# Editing a minibinder against mannose-6-phosphate isomerase

The target is a cupin-superfamily mannose-6-phosphate isomerase, or possibly one domain of it. The site spans strands, loops and a helical stretch, mixing many acidic side chains with a few hydrophobic ones.

Target sequence: MTIDFKDHGKEPYVFNIEDATMKNKNFRTTIWTGEKLQVTLMTIPPGDDIGLEVHKGIDQFLRVESGKGLCQMGPSEDNLNFEKEVNAEDVILVPADTWHNVTTLGEEPLKIYSIYAGPDHKPGTVHKTHEDAENDPDEQ

Starting binder, 94 residues: EKKEKKFLKKVEKFIKRVKLLLARLKRYAKNNKSFSPEQFEKFIERNLRRVRKQRKKIKKEFKNSEKGKKLLKELKKLMKEFAKLLKEVKKLKQ

In silico complex, binder last:
């Protein structure tokens, strides 16, 4: 089965999220944006990270499908007082208004999917690289 | 002017966050043997490329801006810091 890597939001949609996450080649691919949640797929190469972020009023769920990561969270961008290594099948729960980052460890890409409790990125957003995300005028 | 302000503000955030990232990874590498010199080198190299790209863009588009000139100095300083750190990490690989 071929995964169609576009935003299927507001339509009924069923797909294998493990397969999609493993096959995703982009730093970020938005696969489904609805009224109350948004699903993205991420591939973070060795030597890279998601980027330090905070999401106002939005809880975030991340699932590691492959690779290793260092998860850091905290009350401010210069105080990430929570730190834990994460592996395949681990879940990361980021409370609303919490600064966080995930850094790829090891020689394999970190492959994750994320569910935001409310749309966080513009529907259909795709970032081929971390740099593209940093340069995106629609991103904070 | 509005476009310039927005871009340069993003570069300021970028500089701050890259400094914080590398400081945190440096501390982590000191305390965790599973974080190899090769992994740390990759983070330094990737971020050095990101810094070089931002510097190039400011030079091309905002070289006459007072804020642009100030950020070029900060980025140049950051490039020197990363180059020094990269040299230190390469010593550890032998």
């Amino acid at each position: 089965m071929t995964i169609d890597f576009k935003d299927h939001g507001k339509e009924p949609y069923v797909f294998n999220i493990e397969d999609a996450t493993m096959k995703n080649k982009n730093f970020r691919t938005t696969i489904w944006t609805g009224e109350k949640l948004q699903v993205t797929l991420m591939t973070i190469p060795p030597g890279d990270d998601i980027g330090l972020e905070v999401h106002k009023g939005i809880d975030q769920f991340l699932r590691v499908e492959s690779g290793k990561g260092l998860c850091q969270m905290g009350p401010s961008e210069d105080n990430l007082n929570f730190e834990k290594e994460v592996n395949a099948e681990d879940v990361i729960l980021v409370p609303a208004d919490t600064w966080h980052n995930v850094t790829t460890l090891g020689e394999e890409p970190l492959k994750i999917y994320s569910i935001y409790a409310g749309p966080d990125h513009k529907p259909g957003t795709v970032h081929k690289t971390h740099e593209d995300a940093e340069n995106d005028p629609d991103e904070q | 002017e509005k476009k310039e302000k927005k871009f340069l503000k993003k570069v300021e955030k970028f500089i701050k966050r890259v400094k914080l990232l590398l400081a945190r990874l440096k501390r982590y590498a000191k305390n965790n043997k599973s974080f190899s010199p090769e992994q740390f080198e990759k983070f330094i190299e990737r971020n050095l490329r990101r810094v070089r790209k931002q510097r190039k863009k400011i030079k091309k588009e905002f070289k006459n801006s007072e804020k642009g000139k100030k950020l070029l100095k900060e980025l140049k300083k950051l490039m020197k810091e990363f180059a020094k750190l990269l040299k230190e990490v390469k010593k550890l690989k032998q």

Nothing here is measured: all structures and effects on binding are model predictions. Each step edits the template, meaning the best design so far. Edits made together share their outcome.

## 1. p.Leu25Ala/p.Gln39Phe

This pair brings a large predicted loss. In the template, Leu25 in helix 1 rests against target Thr103, and Gln39 in helix 2 against target Gly106. Alanine may leave a gap, or phenylalanine may crowd the loop, but the variant has no reliable pose to inspect.

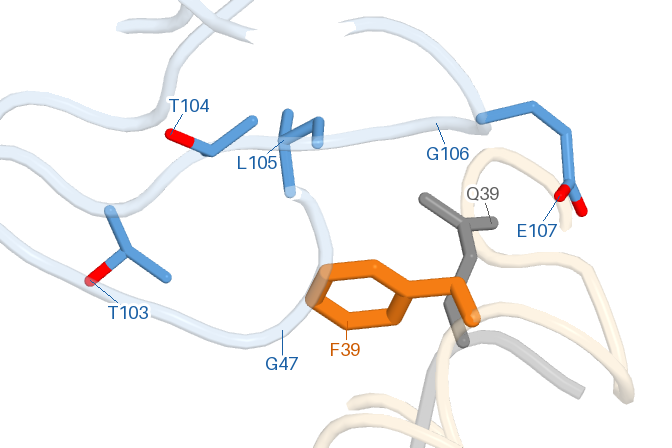
p.Gln39Phe near target Leu105 and Gly106, with the old side chain gray, the new one orange and target residues blue. Each close-up shows one of several predicted models, with close polar atoms joined by dashes; the description keeps to bonds found in a majority of the models.

## 2. p.Arg17Gln/p.Lys42Arg

These edits are computed to be strongly unfavorable, leaving the binder's placement uncertain. Arg17 in helix 1 normally touches target Leu52 and Trp99 and forms a salt bridge with Glu77, which neutral glutamine cannot reproduce. Lys42 in helix 2 pairs with target Glu107.

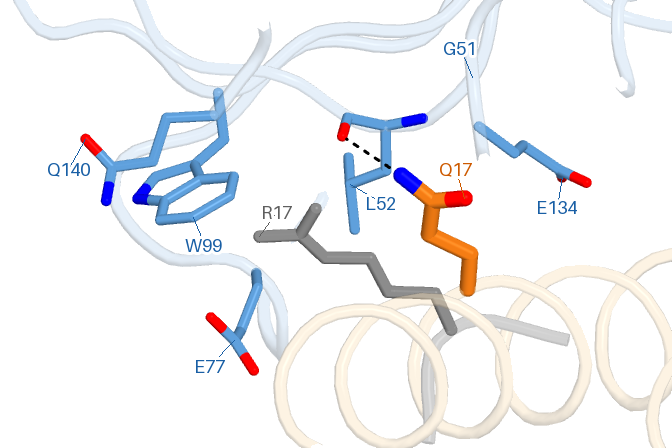
p.Arg17Gln near target Leu52, Glu77 and Trp99.

## 3. p.Leu20Met/p.Lys53Arg

The result is a predicted loss. The template's Leu20 (helix 1) lies against target Asp78, and its Lys53 (helix 2) pairs with target Glu131. Both edits are conservative, yet no dependable pose emerges to explain the outcome.

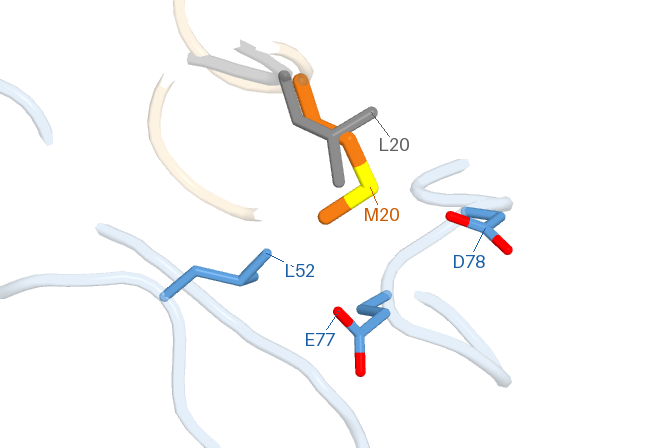
p.Leu20Met near target Glu77 and Asp78.

## 4. p.Ser36Arg/p.Gln54Arg

This pair gives a large predicted gain and becomes the template. Neither arginine contacts the target steadily: loop position 36 stays free, and position 54 in helix 2 gives up its hydrogen bond to target Asn135.

Instead, the pose shifts. Binder Lys10 and Phe14 leave target Asp136 and Glu134, while binder Phe40 settles on target Leu105 and the Gln39 backbone hydrogen-bonds to that of target Gly106. The new seating, or added positive charge near an acidic surface, may explain the gain.

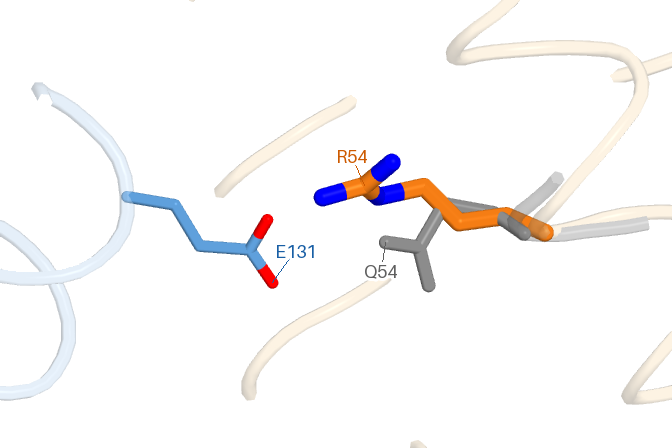
p.Gln54Arg near target Glu131, with the old binder overlaid on the new pose.

## 5. p.Lys2Arg/p.Phe43Val

Together these are computed to be unfavorable. Position 2 in helix 1 makes no lasting contact, and Val43 in helix 2 touches target Gly47 as phenylalanine does. Elsewhere, binder Leu21 leaves target Asp49, and binder Tyr28 moves its hydrogen bond from target Glu85 to Glu83. No clear cause stands out.

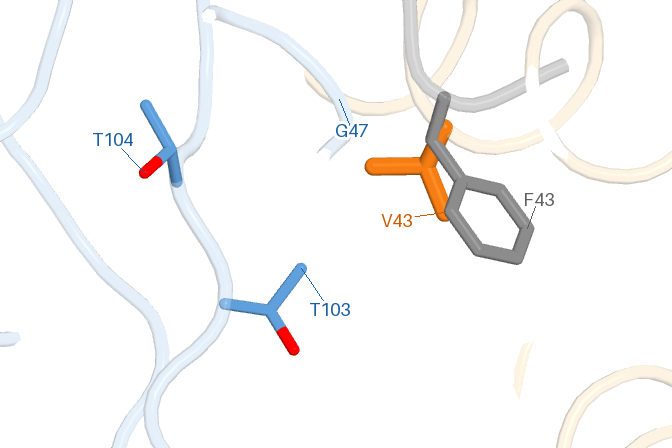
p.Phe43Val near target Gly47 and Thr103.

## 6. p.Leu21Ile/p.Tyr28Leu

A large predicted loss follows these helix 1 edits, with no trustworthy pose. The template's Leu21 touches target Asp49, while its Tyr28 covers target Leu70, Glu83 and Glu85 and hydrogen-bonds to Glu85. Leucine has neither ring nor hydroxyl, a plausible cost.

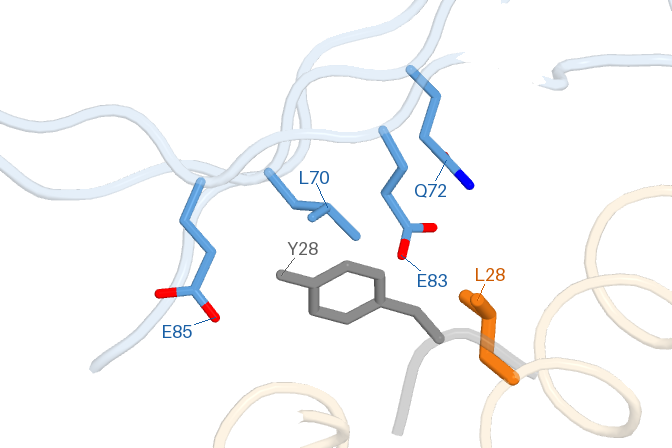
p.Tyr28Leu near target Leu70, Glu83 and Glu85.

## 7. p.Arg24Thr/p.Gln39Phe/p.Lys42His

The combination is computed to be unfavorable. Thr24 in helix 1 hydrogen-bonds to target Gln72 but lacks arginine's contact with Leu80, and His42 hydrogen-bonds to target Glu107. Phe39 lies on target Leu105 and Gly106, but the backbone hydrogen bond disappears and binder Phe40 leaves Leu105. The new contacts may not repay the old.

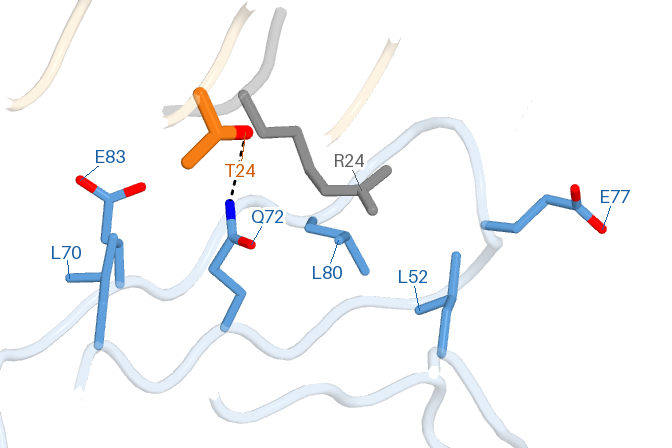
p.Arg24Thr near target Gln72 and Leu80.

## 8. p.Gln39Arg/p.Arg50Lys

Here the outcome is a predicted loss. Arg39 keeps the backbone bond and adds a salt bridge to target Glu85, while position 50 in helix 2 switches from target Glu134 to Asp48. Losing the Glu134 link may outweigh the new pairings.

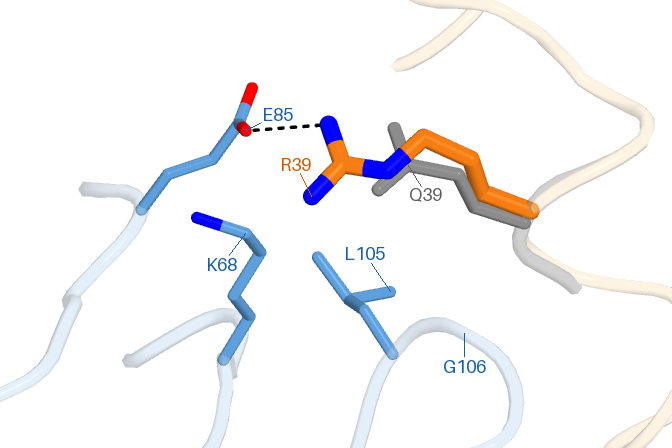
p.Gln39Arg near target Lys68, Glu85 and Gly106.

## 9. p.Leu21Gln/p.Arg24Met

These edits are computed to be favorable and enter the template. Gln21 hydrogen-bonds to target Asp49, plausibly suiting a carboxylate better than leucine does. Met24 keeps the contact with target Leu80 but leaves Gln72. Nearby, binder Arg27 gains a salt bridge to target Glu83 and a hydrogen bond to the Leu80 backbone.

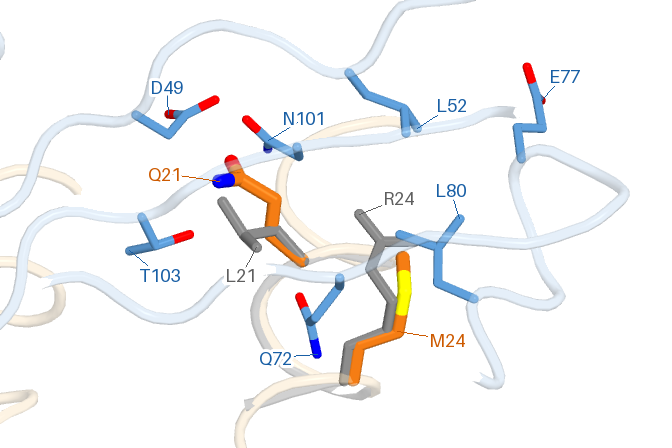
p.Leu21Gln/p.Arg24Met near target Asp49, Gln72 and Leu80.

## 10. p.Lys42Arg/p.Arg46Val

The predicted loss from this pair is large. Arg42 adds a salt bridge to target Glu107, but Val46 in helix 2 merely touches target Gly47, abandoning arginine's salt bridge with Asp48. That acidic loop probably prefers a positive partner.

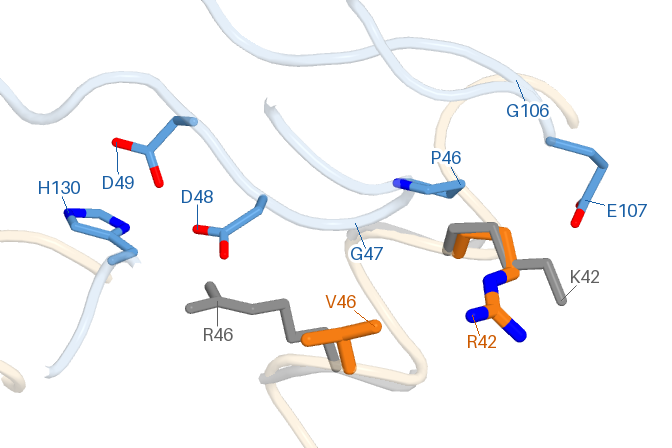
p.Lys42Arg/p.Arg46Val near target Gly47, Asp48 and Glu107.

## 11. p.Leu20Met/p.Gln21Met/p.Arg27Ala

These helix 1 edits yield a predicted loss. Met20 still touches target Asp78, but Met21 replaces the hydrogen bond to target Asp49 with simple packing, and Ala27 reaches neither target Glu83 nor Leu80. The missing polar links are a likely cause.

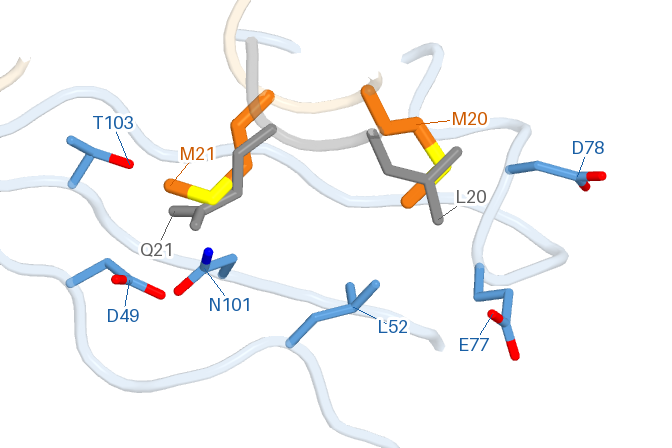
p.Leu20Met/p.Gln21Met near target Asp49 and Asp78.

## 12. p.Lys2Arg/p.Gln39Asp

This pairing is computed to be strongly unfavorable. Position 2 remains free. Asp39 touches target Leu105 and hydrogen-bonds to the Gly106 backbone, but finds no positive partner. Binder Phe35 leaves target Glu85 and Leu105, and binder Phe43 leaves target Gly47, suggesting poorer packing around the new charge.

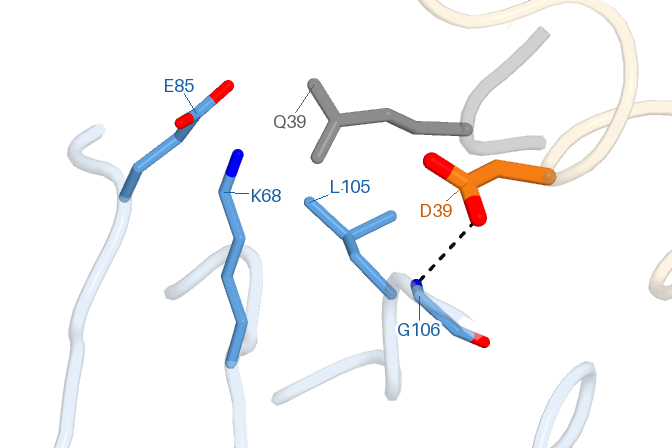
p.Gln39Asp near target Lys68, Leu105 and Gly106.

## 13. p.Lys13Arg/p.Met24Leu

The pair is computed to be roughly neutral, so the template stays. Position 13 in helix 1 has no stable contact either way, and Leu24 meets target Leu80 as methionine does. Either hydrophobic side chain seems adequate.

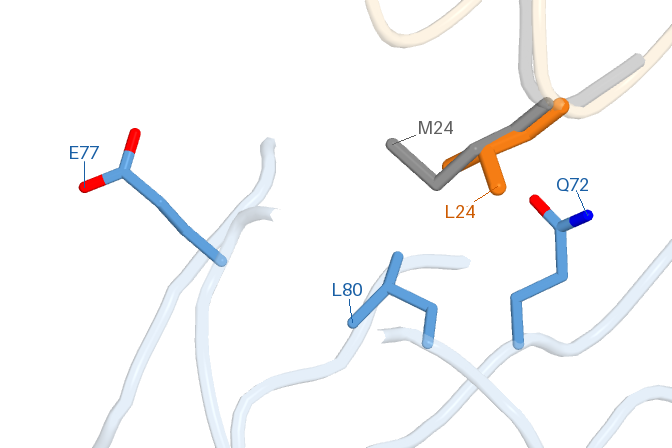
p.Met24Leu near target Gln72 and Leu80.

## 14. p.Tyr28Lys/p.Phe40Tyr/p.Lys53Arg

Taken together, the edits are a predicted loss. Lys28 pairs with target Glu83 but gives up tyrosine's broad packing and hydrogen bond to Glu85. Tyr40 in helix 2 bonds to that glutamate while staying on target Leu105, and position 53 loses its faint contact with target Glu131. A salt bridge may be a poor substitute for the ring at 28.

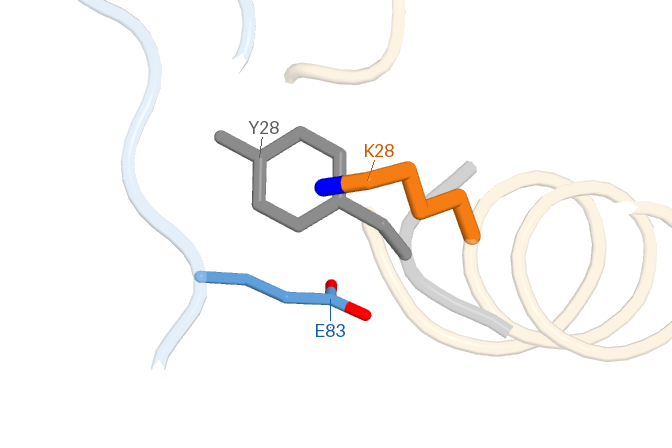
p.Tyr28Lys near target Glu83, with the old binder overlaid on the new pose.

## 15. p.Gln39Asp/p.Phe43Val/p.Met79Ile

This combination brings a predicted gain and becomes the template. Asp39 retains the backbone bond to target Gly106 and forms a salt bridge with Lys68, despite lying near the like-charged Glu85. Binder Arg36 now pairs with that glutamate, though it sits close to Lys68. Val43 touches target Thr103 as well as Gly47, and binder Met24 moves from target Leu80 to Leu70. Position 79 in helix 3 makes no steady target contact.

Asp39 and Val43 each appear in an earlier predicted loss, both times alongside p.Lys2Arg. Perhaps the smaller valine lets aspartate reach Lys68, but effects from position 2 or 79 cannot be excluded.

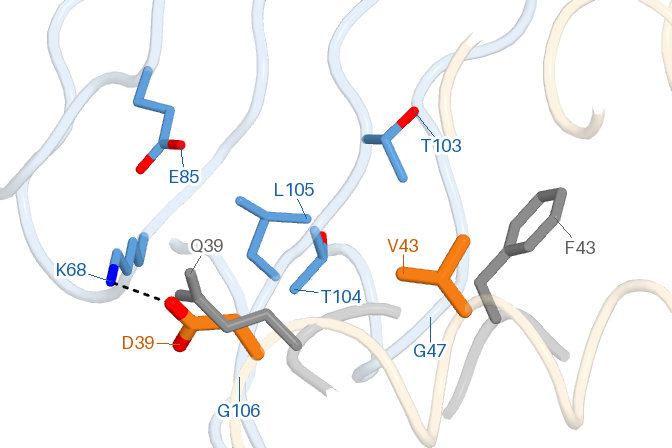
p.Gln39Asp/p.Phe43Val near target Lys68, Glu85, Thr103 and Gly106.

## 16. p.Lys42Arg/p.Lys57Arg

These helix 2 edits produce a large predicted loss. Arg42 stays on target Pro46 and adds a salt bridge to Glu107, while position 57 remains free. Binder Glu41 also ends up near target Glu107, a possible repulsion, but the contacts hardly explain so large a drop.

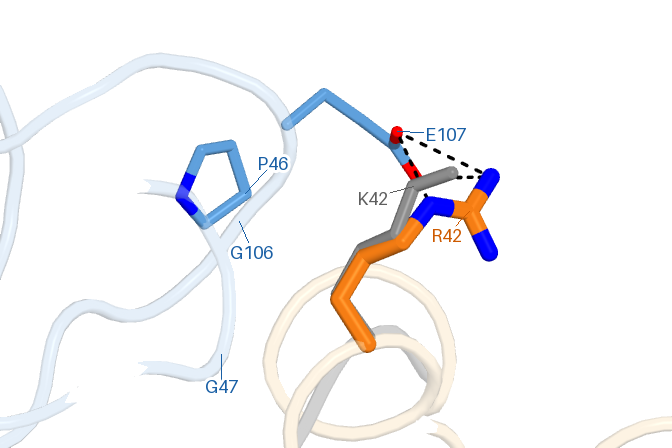
p.Lys42Arg near target Pro46 and Glu107.

## 17. p.Arg27Glu/p.Glu38Arg/p.Asp39Glu

The set is computed to be strongly unfavorable, and the pose becomes uncertain. Glu27 puts a negative charge where arginine pairs with target Glu83, likely causing repulsion. The template's Glu38 only grazes target Gly106 and Glu107, while lengthening Asp39 could disturb its fit with target Lys68.

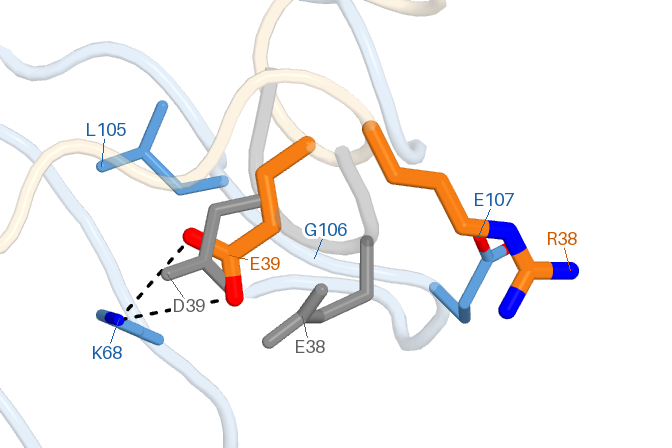
p.Glu38Arg/p.Asp39Glu near target Lys68, Gly106 and Glu107.

## What this target wants

The best design comes from step 15 and carries p.Leu21Gln/p.Arg24Met/p.Ser36Arg/p.Gln39Asp/p.Phe43Val/p.Gln54Arg/p.Met79Ile. It shows a large predicted gain over the start, with a confidently modelled interface.

Final sequence: EKKEKKFLKKVEKFIKRVKLQLAMLKRYAKNNKSFRPEDFEKVIERNLRRVRKRRKKIKKEFKNSEKGKKLLKELKKLIKEFAKLLKEVKKLKQ

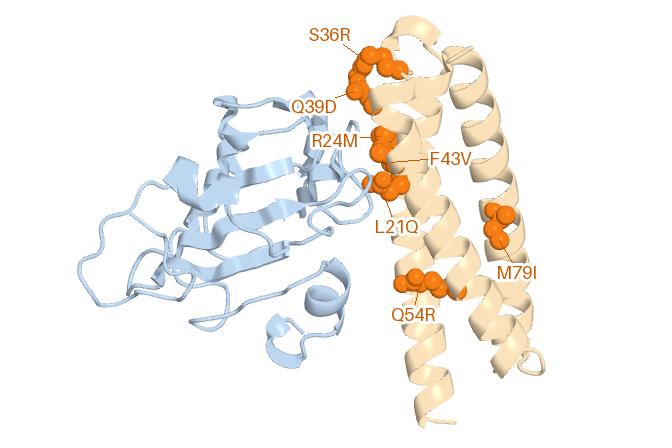
The final complex, with the target pale blue, the binder pale orange and side chains that differ from the start as orange spheres.

The predictions favor long, positive side chains facing the target's acids: binder Arg17 at Glu77, Arg27 at Glu83, Arg36 at Glu85, Arg46 at Asp48 and Asp49, and Arg50 at Glu134. They also favor polar Gln21, which ends up hydrogen-bonded to target Thr103, and Tyr28, bonded to target Glu85.

Hydrophobic contacts come from binder Met24 on target Leu70, Phe40 on Leu105, and Val43 on Gly47 and Thr103. Binder position 39 holds the target's Gly106 backbone, and aspartate there is favored only alongside Val43 and Ile79, where it reaches target Lys68.

The predictions argue against replacing binder Tyr28, removing the positive charge at 17, 27 or 46, or changing Lys42 to arginine, although none of these edits is tested alone. An extra salt bridge is no guarantee of a predicted gain, so judge each one by what happens to the contacts around it.